The target is the bacterial cell division protein ZapA.

Target sequence: MSTERLQTLSIFGKEFPIRTSEAPDRVEAVAAHVDACMREVAGTLAVKDPVRVAILASLNIAGDMRASREAHDDIEFRLRRLVNRVDRALNPESGLPEA

Starting nanobody, numbered sequentially along the chain: QVQLVESGGGLVQPGGSLRLSCAASGFTLSLPFNYWVRQAPGKGPEWLSHMSAGSGVTKYTDSVKGRFTISRDNAKNTLYLQMNSLKPDDTAVYYCVAAFFLLIEKAYWGQGTQVTVSS

In silico complex, binder last:
């Protein structure tokens, strides 16, 4: 049973009413992260246009997210290669194709 | 008002260790990306290591991988570089750098700290 409720987010001095069934504290944490990044971009880079601030903050958040995904994928790739090497050492004739 | 201040440099013998610190003020260090860069005499700058923003993902150039460790203490708003197994080729001025993704032209740089590795 998911119950939608109205929640108002405050991001970069603007209020956004949102109807959602997500946990309120999770929604607030996401909004606070965006707000902090936008405020830091605006303050440290002296950018006044809110659209430019939002674009730069979005690039930084997305860049951080992609760095995290690439690190995760690299660990998985290394583990898969290790498993393939062990399998080849034990059963050379049954080796799987290398990808 | 934005400021990065490096410390911890000095003279050390080959094989020795140093820990560099970079204290940030006027901004939250974990919101942009953080970098360590060095510049040896007569050479161009060399990017050594970086830490992504909130996710804290670390990367290293091959010449320092396994010897240097980047870390960040968000409560102290401070970035660190632990340098082990130092070689004469590591002699350089070391800079702490902060920049939002793709905005390297707008990076904030510290003044640098000298590291000298010599017998």
């Amino acid at each position: 049973m998911s119950t939608e409720r109205l929640q108002t987010l405050s991001i970069f001095g603007k209020e956004f009413p949102i109807r959602t069934s997500e946990a309120p504290d999770r929604v607030e944490a996401v909004a606070a992260h965006v707000d902090a990044c936008m405020r830091e971009v605006a303050g440290t880079l002296a950018v006044k246009d809110p659209v430019r601030v939002a674009i730069l903050a979005s690039l930084n958040i997305a860049g951080d997210m992609r760095a995290s995904r690439e690190a995760h994928d690299d660990i998985e790739f290394r583990l898969r290669r290790l498993v393939n090497r062990v399998d080849r050492a034990l059963n050379p004739e049954s080796g799987l194709p290398e990808a | 008002q934005v400021q990065l201040v490096e410390s911890g440099g000095g003279l050390v013998q080959p094989g020795g260790s140093l820990r560099l610190s970079c204290a940030a003020s006027g901004f939250t260090l974990s919101l942009p990306f953080n970098y360590w860069v060095r510049q040896a005499p007569g050479k161009g700058p060399e990017w050594l290591s970086h830490m992504s923003a909130g996710s804290g993902v670390t990367k290293y150039t091959d010449s320092v991988k396994g010897r240097f460790t980047i870390s960040r203490d968000n409560a102290k708003n401070t970035l660190y570089l632990q340098m082990n197994s130092l070689k004469p080729d590591d002699t350089a001025v070391y800079y702490c750098v902060a920049a939002f993704f793709l905005l390297i032209e707008k990076a904030y740089w510290g003044q640098g700290t000298q590291v000298t590795v010599s017998s």

All structures and changes in binding described here are computed predictions, unconfirmed by measurement.

The first candidate carries Phe100→Thr in the binder's CDR3, where the phenyl ring lies against target Glu40, Val41, Leu45 and Asn60. With this replacement, the complex is predicted to form less readily. No reliable pose emerges, but threonine is probably too small to cover the same surface. The starting design remains the parent sequence, on which the next candidate is built.

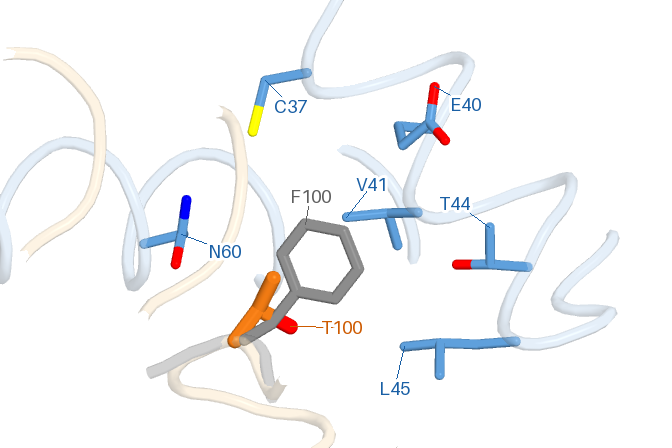
Phe100→Thr is laid onto the parent pose, with the old side chain gray, the new one orange, and target residues including Glu40, Val41, Leu45 and Asn60 blue. In every panel, a dashed line is a polar contact in that particular model; some don't hold up in repeat predictions, and the text doesn't count them.

The next candidate combines Gly26→Arg, Phe27→Lys and Ser55→Asp. In CDR1, Gly26 and Phe27 graze target Glu40, and Phe27 also brushes Thr44; in CDR2, Ser55 hydrogen-bonds to target Asp64 through both backbone and side chain. With these introduced, predicted affinity falls. The binder cannot be placed with confidence. Repulsion between the two aspartates is plausible, although any of the replacements could be responsible.

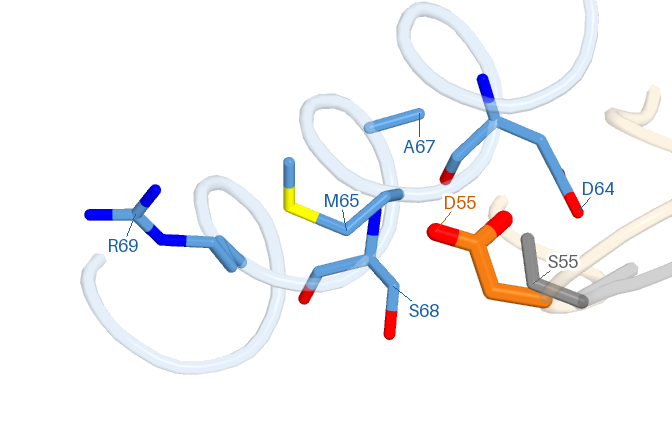
Ser55→Asp is laid onto the parent pose near target Asp64, Ala67 and Ser68.

Leu103→Ile alters a CDR3 residue that rests on target Leu56. Modelled binding is worse than that of the parent sequence, and the pose is uncertain. Since the two side chains are hydrophobic isomers, shape seems to matter here.

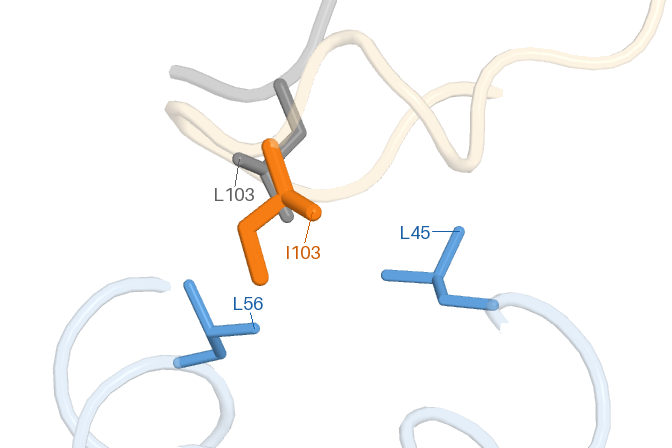
Leu103→Ile is overlaid on the parent pose beside target Leu45 and Leu56.

Leu103→Pro changes the same contact with target Leu56. Placed in the parent sequence, it shifts predicted binding unfavorably. There is again no dependable pose. Proline shortens the side chain's reach and constrains the backbone, so, like isoleucine, it may fail to reproduce leucine's fit.

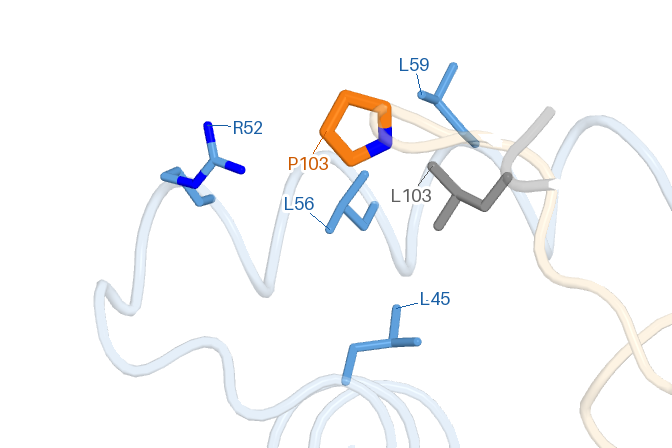
Leu103→Pro is overlaid on the parent pose near target Leu45, Leu56 and Leu59.

Ser55→Asn exchanges the hydroxyl that bonds to target Asp64 for an amide. The prediction is weaker binding, with no well-defined pose. Asparagine can also donate hydrogen bonds, but its donor lies farther from the backbone and may not suit the spacing.

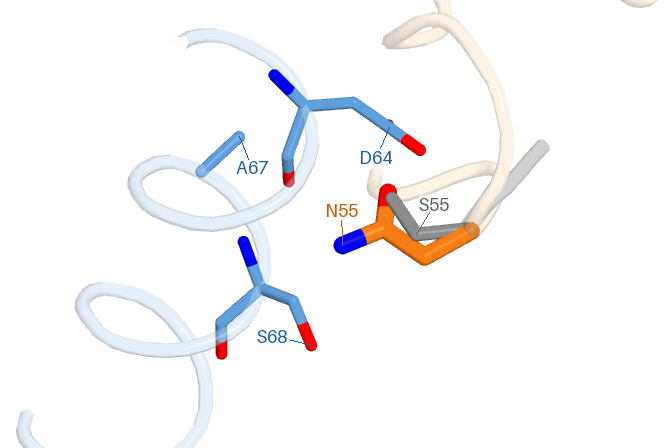
Ser55→Asn is set on the parent pose beside target Asp64, Ala67 and Ser68.

Leu102→Gly removes a CDR3 side chain that has no consistent contact with ZapA. If the binder undergoes this replacement, the complex is expected to form less readily. No convincing pose results, and the parent's contacts do not explain the loss. Glycine may loosen the loop that positions binder Phe100, Phe101 and Leu103.

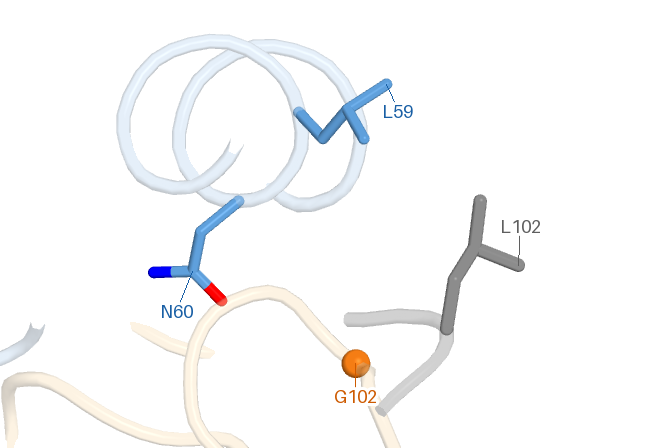
Leu102→Gly is set on the parent pose near target Leu59 and Asn60.

Ser55→Glu puts a carboxylate in place of the hydroxyl bonded to target Asp64. Computed affinity falls, and the pose is unresolved. Like charges may repel, but neutral asparagine also fares poorly, suggesting that size or loss of the hydroxyl matters too. The parent sequence is still the starting design.

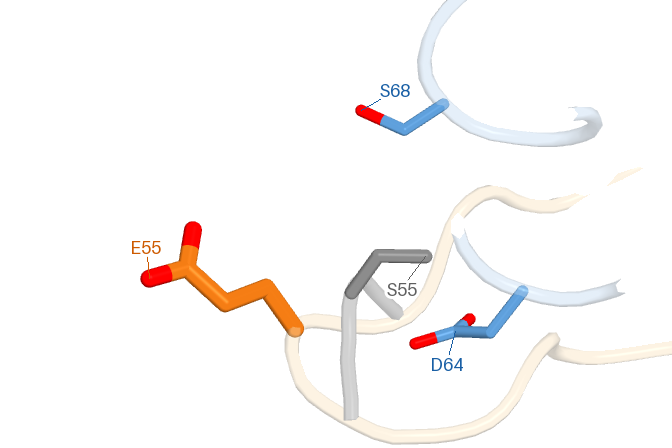
Ser55→Glu is laid onto the parent pose beside target Asp64 and Ser68.

Another candidate combines Pro32→Trp, Gly54→Trp and Ser55→Thr. Binder Pro32 only brushes target Asn60, while Ser55 and the backbone of Gly54 hydrogen-bond to target Asp64. Predicted binding is better than that of the parent sequence, and all three replacements are carried forward.

The pose shifts, and binder Val2 leaves target Thr44. Trp32 hydrogen-bonds to target Glu40 and lies against Thr44 and Leu45. Trp54 reaches target His33 while keeping its backbone bond. Thr55 retains serine's bonds to target Asp64, packs against that residue and adds a bond to its backbone. The indoles probably cover surface that proline and glycine cannot, while threonine preserves a hydroxyl close to the backbone. No single replacement can be given the credit.

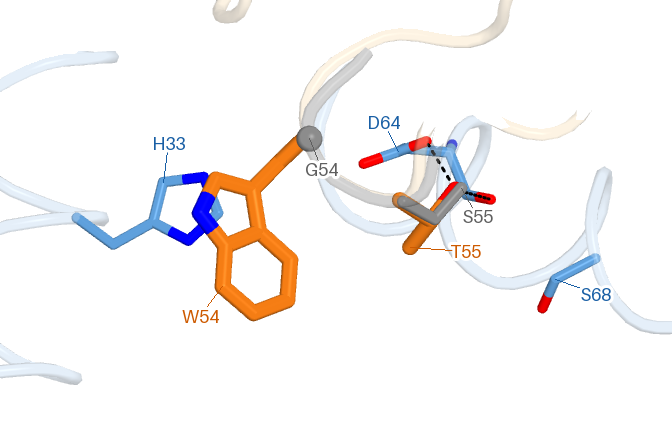
Ser55→Thr and Gly54→Trp appear with target His33, Asp64 and Ser68, the old binder laid onto the new pose.

Tyr35→Met replaces a CDR1 ring that, in the new parent sequence, sits against target Leu79. It shifts modelled binding unfavorably. Met35 still meets that leucine, but the pose moves. Binder Trp32, His50 and Trp54 gain contacts, whereas Phe33 and Thr55 lose some with target Asp64. Flexible methionine may support the parent's orientation less well than a rigid ring.

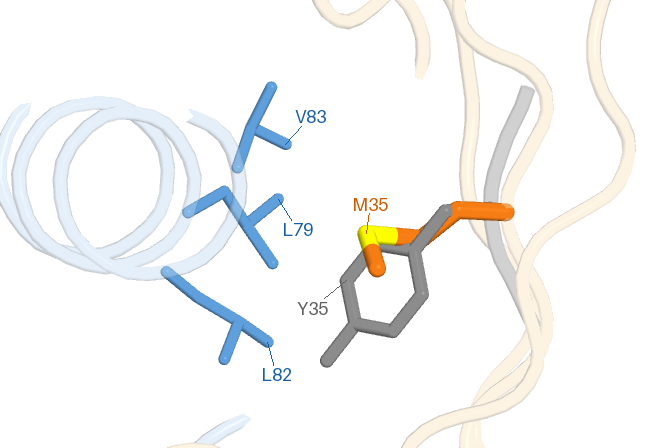
Tyr35→Met is shown with target Leu79, Leu82 and Val83.

Leu31→Ile, Lys59→Arg and Ala107→Tyr come together, one in each CDR. Leu31 contacts target Ala36 and Glu40 and bonds through its backbone to Asn60; Lys59 rests on target His72; Ala107 grazes target Leu82. The predicted outcome is worse binding. Ile31 keeps leucine's contacts and adds target Cys37, and Tyr107 reaches target Arg85, but Arg59 only skims the surface. Binder Thr55, Phe100 and Phe101 each give up an interaction, and these losses may outweigh the gains.

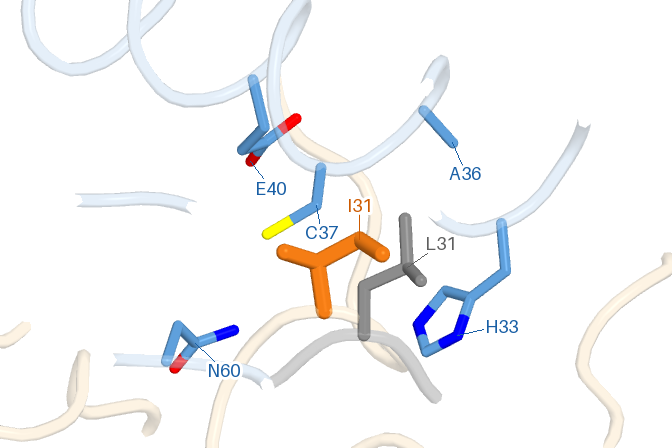
Leu31→Ile is shown with target Ala36, Cys37, Glu40 and Asn60.

The next candidate carries Phe33→Tyr, Ala53→Leu and Ile104→Leu. Phe33 lies over target Gly63 and Asp64, Ala53 touches that aspartate and bonds to it through the backbone, and Ile104 meets target Leu82. The complex is predicted to form far less readily. In a shifted pose, Tyr33 bonds to the target backbone at Gly63 and Asp64, Leu53 touches target Asn60 and Asp64 without alanine's hydrogen bond, and Leu104 has no stable partner. Crowding around the aspartate is a possible cause, though it cannot be separated from the lost CDR3 contact.

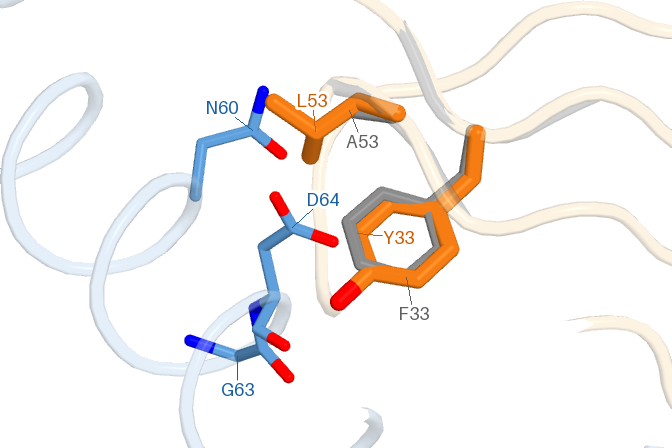
Phe33→Tyr and Ala53→Leu appear with target Asn60, Gly63 and Asp64, the old binder laid onto the new pose.

Leu31→Ser places a small polar group where leucine lies against target Ala36 and Glu40. With it introduced, predicted affinity falls sharply. Ser31 still touches target Glu40 and keeps the backbone bond to Asn60, but no longer reaches Ala36. Binder Thr28 gains a bond to target Glu40, while Trp54 and Thr55 lose bonds to target Asp64. Leucine thus appears to be a hydrophobic anchor that also helps seat CDR2.

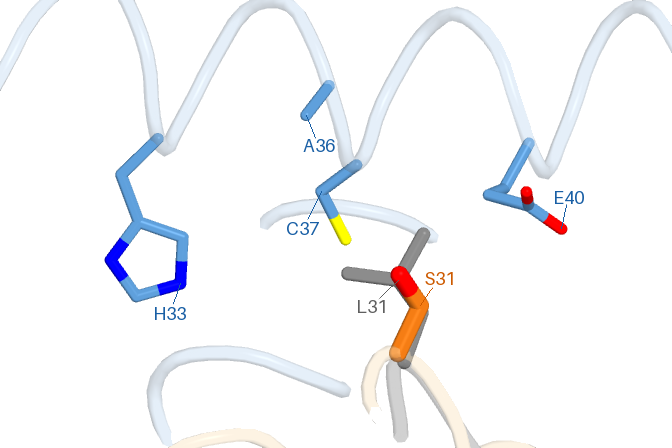
Leu31→Ser is shown with target His33, Ala36, Cys37 and Glu40.

Ser52→Thr adds a methyl group to a CDR2 residue that hydrogen-bonds to target Asp64. Computed binding is better than that of the parent sequence, and this candidate becomes the parent. Thr52 gives up the bond and rests against target Ala67, and binder Thr55 loses its bond to the backbone of target Asp64. Nonpolar packing may more than repay these losses, since polar groups released from a partner can often bond to water.

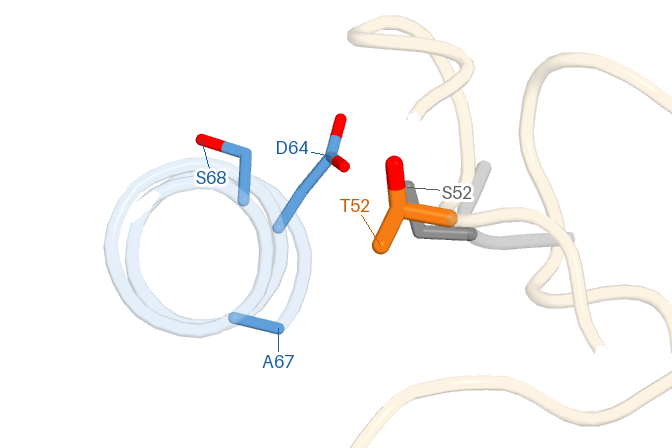
Ser52→Thr is shown with target Asp64, Ala67 and Ser68.

Thr28→Ile, Tyr35→Leu and Leu102→Phe are made together. Thr28 bonds through its backbone to target Glu40, Tyr35 contacts target Leu79, and Leu102 now brushes target Leu59 and Arg78. The set shifts predicted binding unfavorably. Ile28 and Leu35 preserve the old contacts, and the Phe102 backbone bonds to target Arg78. However, binder Phe101 loses both its packing and its hydrogen bond with target Asn60, and Phe100 leaves target Glu40. Disturbance of CDR3 may account for the result.

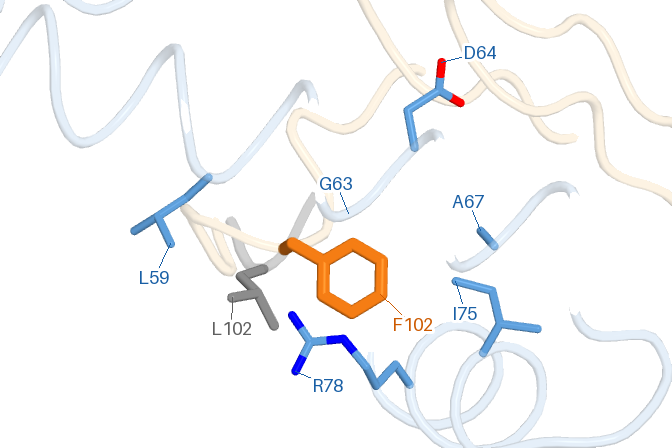
Leu102→Phe is shown with target Leu59, Gly63, Ile75 and Arg78.

Another combination is Leu31→Ile, Tyr35→Phe and Phe101→Arg. Leu31 contacts target Ala36, Glu40 and Asn60, and Tyr35 meets target Leu79. Phe101 covers target Asn60 and Gly63, with a backbone bond to the former. The prediction is far worse binding, and no trustworthy pose is found. A charged arginine plausibly suits the flat patch over a glycine poorly, but its effect is not isolated.

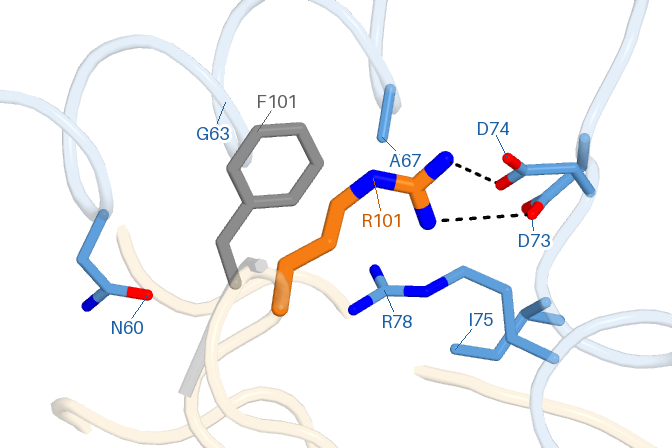
Phe101→Arg is shown with target Asn60, Gly63, Ala67 and Arg78.

Ile104→Glu introduces a negative charge at a CDR3 position lying against target Arg78 and Leu82. With this replacement, the complex is expected to form more readily, and it joins the parent sequence. Glu104 forms a salt bridge with target Arg81 and still touches Leu82. Its methylene groups probably preserve some packing while its carboxylate complements this arginine-rich helix.

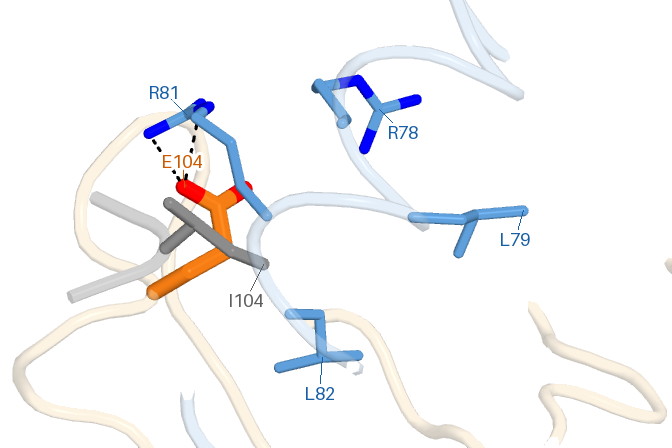
Ile104→Glu is shown with target Arg78, Arg81 and Leu82.

Glu105→Ser shortens the neighboring binder residue, which leans on target Arg85. Predicted affinity holds about steady, and the parent sequence is retained. Ser105 scarcely reaches the arginine, and binder Tyr95 loses contact with target Leu90. These interactions seem to contribute little.

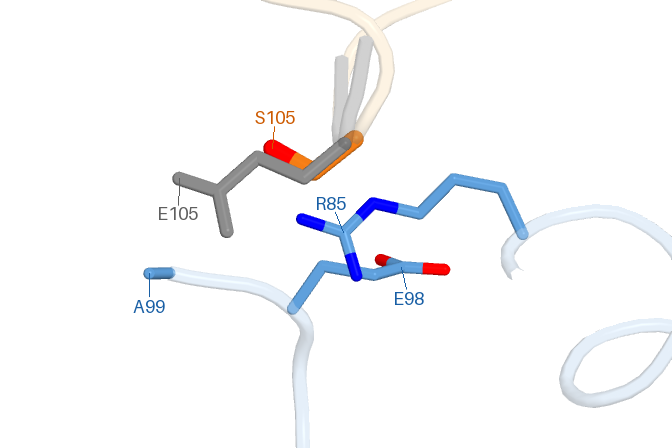
Glu105→Ser is shown with target Arg85, Glu98 and Ala99.

Phe33→Asn replaces a CDR1 ring that now lies against target Asp64 and Ala67. Modelled binding is worse than that of the parent sequence. Asn33 only grazes target Asn60, and binder Ala53 loses its hold on target Asp64, although Thr52 gains a bond there. Contact with target Ile75 passes from binder His50 to Trp47. The phenyl ring likely provides a nonpolar fit that helps position CDR2.

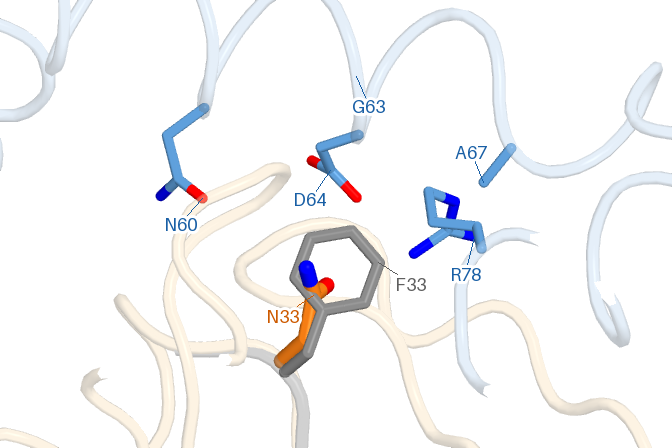
Phe33→Asn is shown with target Asn60, Gly63, Asp64 and Ala67.

The best design overall carries Pro32→Trp, Ser52→Thr, Gly54→Trp, Ser55→Thr and Ile104→Glu. It is predicted to bind far better than the starting nanobody, with moderate confidence in the modelled interface.

Final sequence: QVQLVESGGGLVQPGGSLRLSCAASGFTLSLWFNYWVRQAPGKGPEWLSHMTAWTGVTKYTDSVKGRFTISRDNAKNTLYLQMNSLKPDDTAVYYCVAAFFLLEEKAYWGQGTQVTVSS

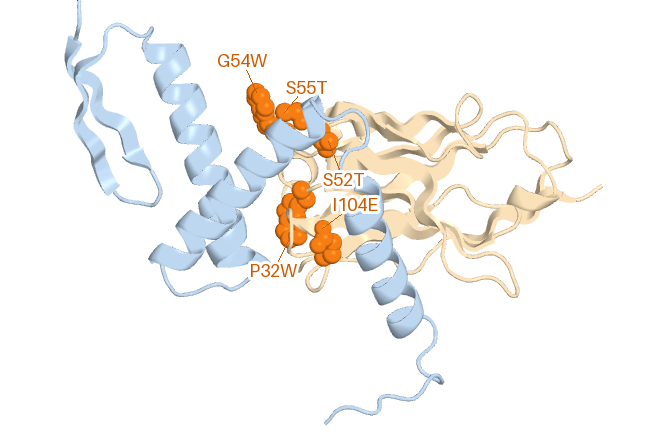
The final complex shows ZapA in pale blue and the binder in pale orange, with side chains that differ from the start as orange spheres.

The predictions favor a binder that covers the ZapA helices between His33 and Ala67 with large hydrophobic side chains. Single replacements support leucine at binder positions 31 and 103 and phenylalanine at 33 and 100. Support for Trp32, Trp54 and Phe101 comes only from combined changes. Around target Asp64, the favored CDR2 offers backbone hydrogen bonds from positions 53 to 55, a short hydroxyl-bearing residue at 55, and threonine at 52 against target Ala67. Farther along ZapA, the predictions favor binder Tyr35 against target Leu79 and Glu104 paired with target Arg81, while binder position 105 tolerates serine.

They disfavor acidic or amide side chains at binder position 55, small polar residues at 31, 33 or 100, and methionine at 35. They also disfavor changes likely to reshape or loosen CDR3, such as glycine at 102 and proline or even isoleucine at 103. An added contact is no assurance of better predicted binding, particularly when it costs interactions with target Asn60 or Asp64.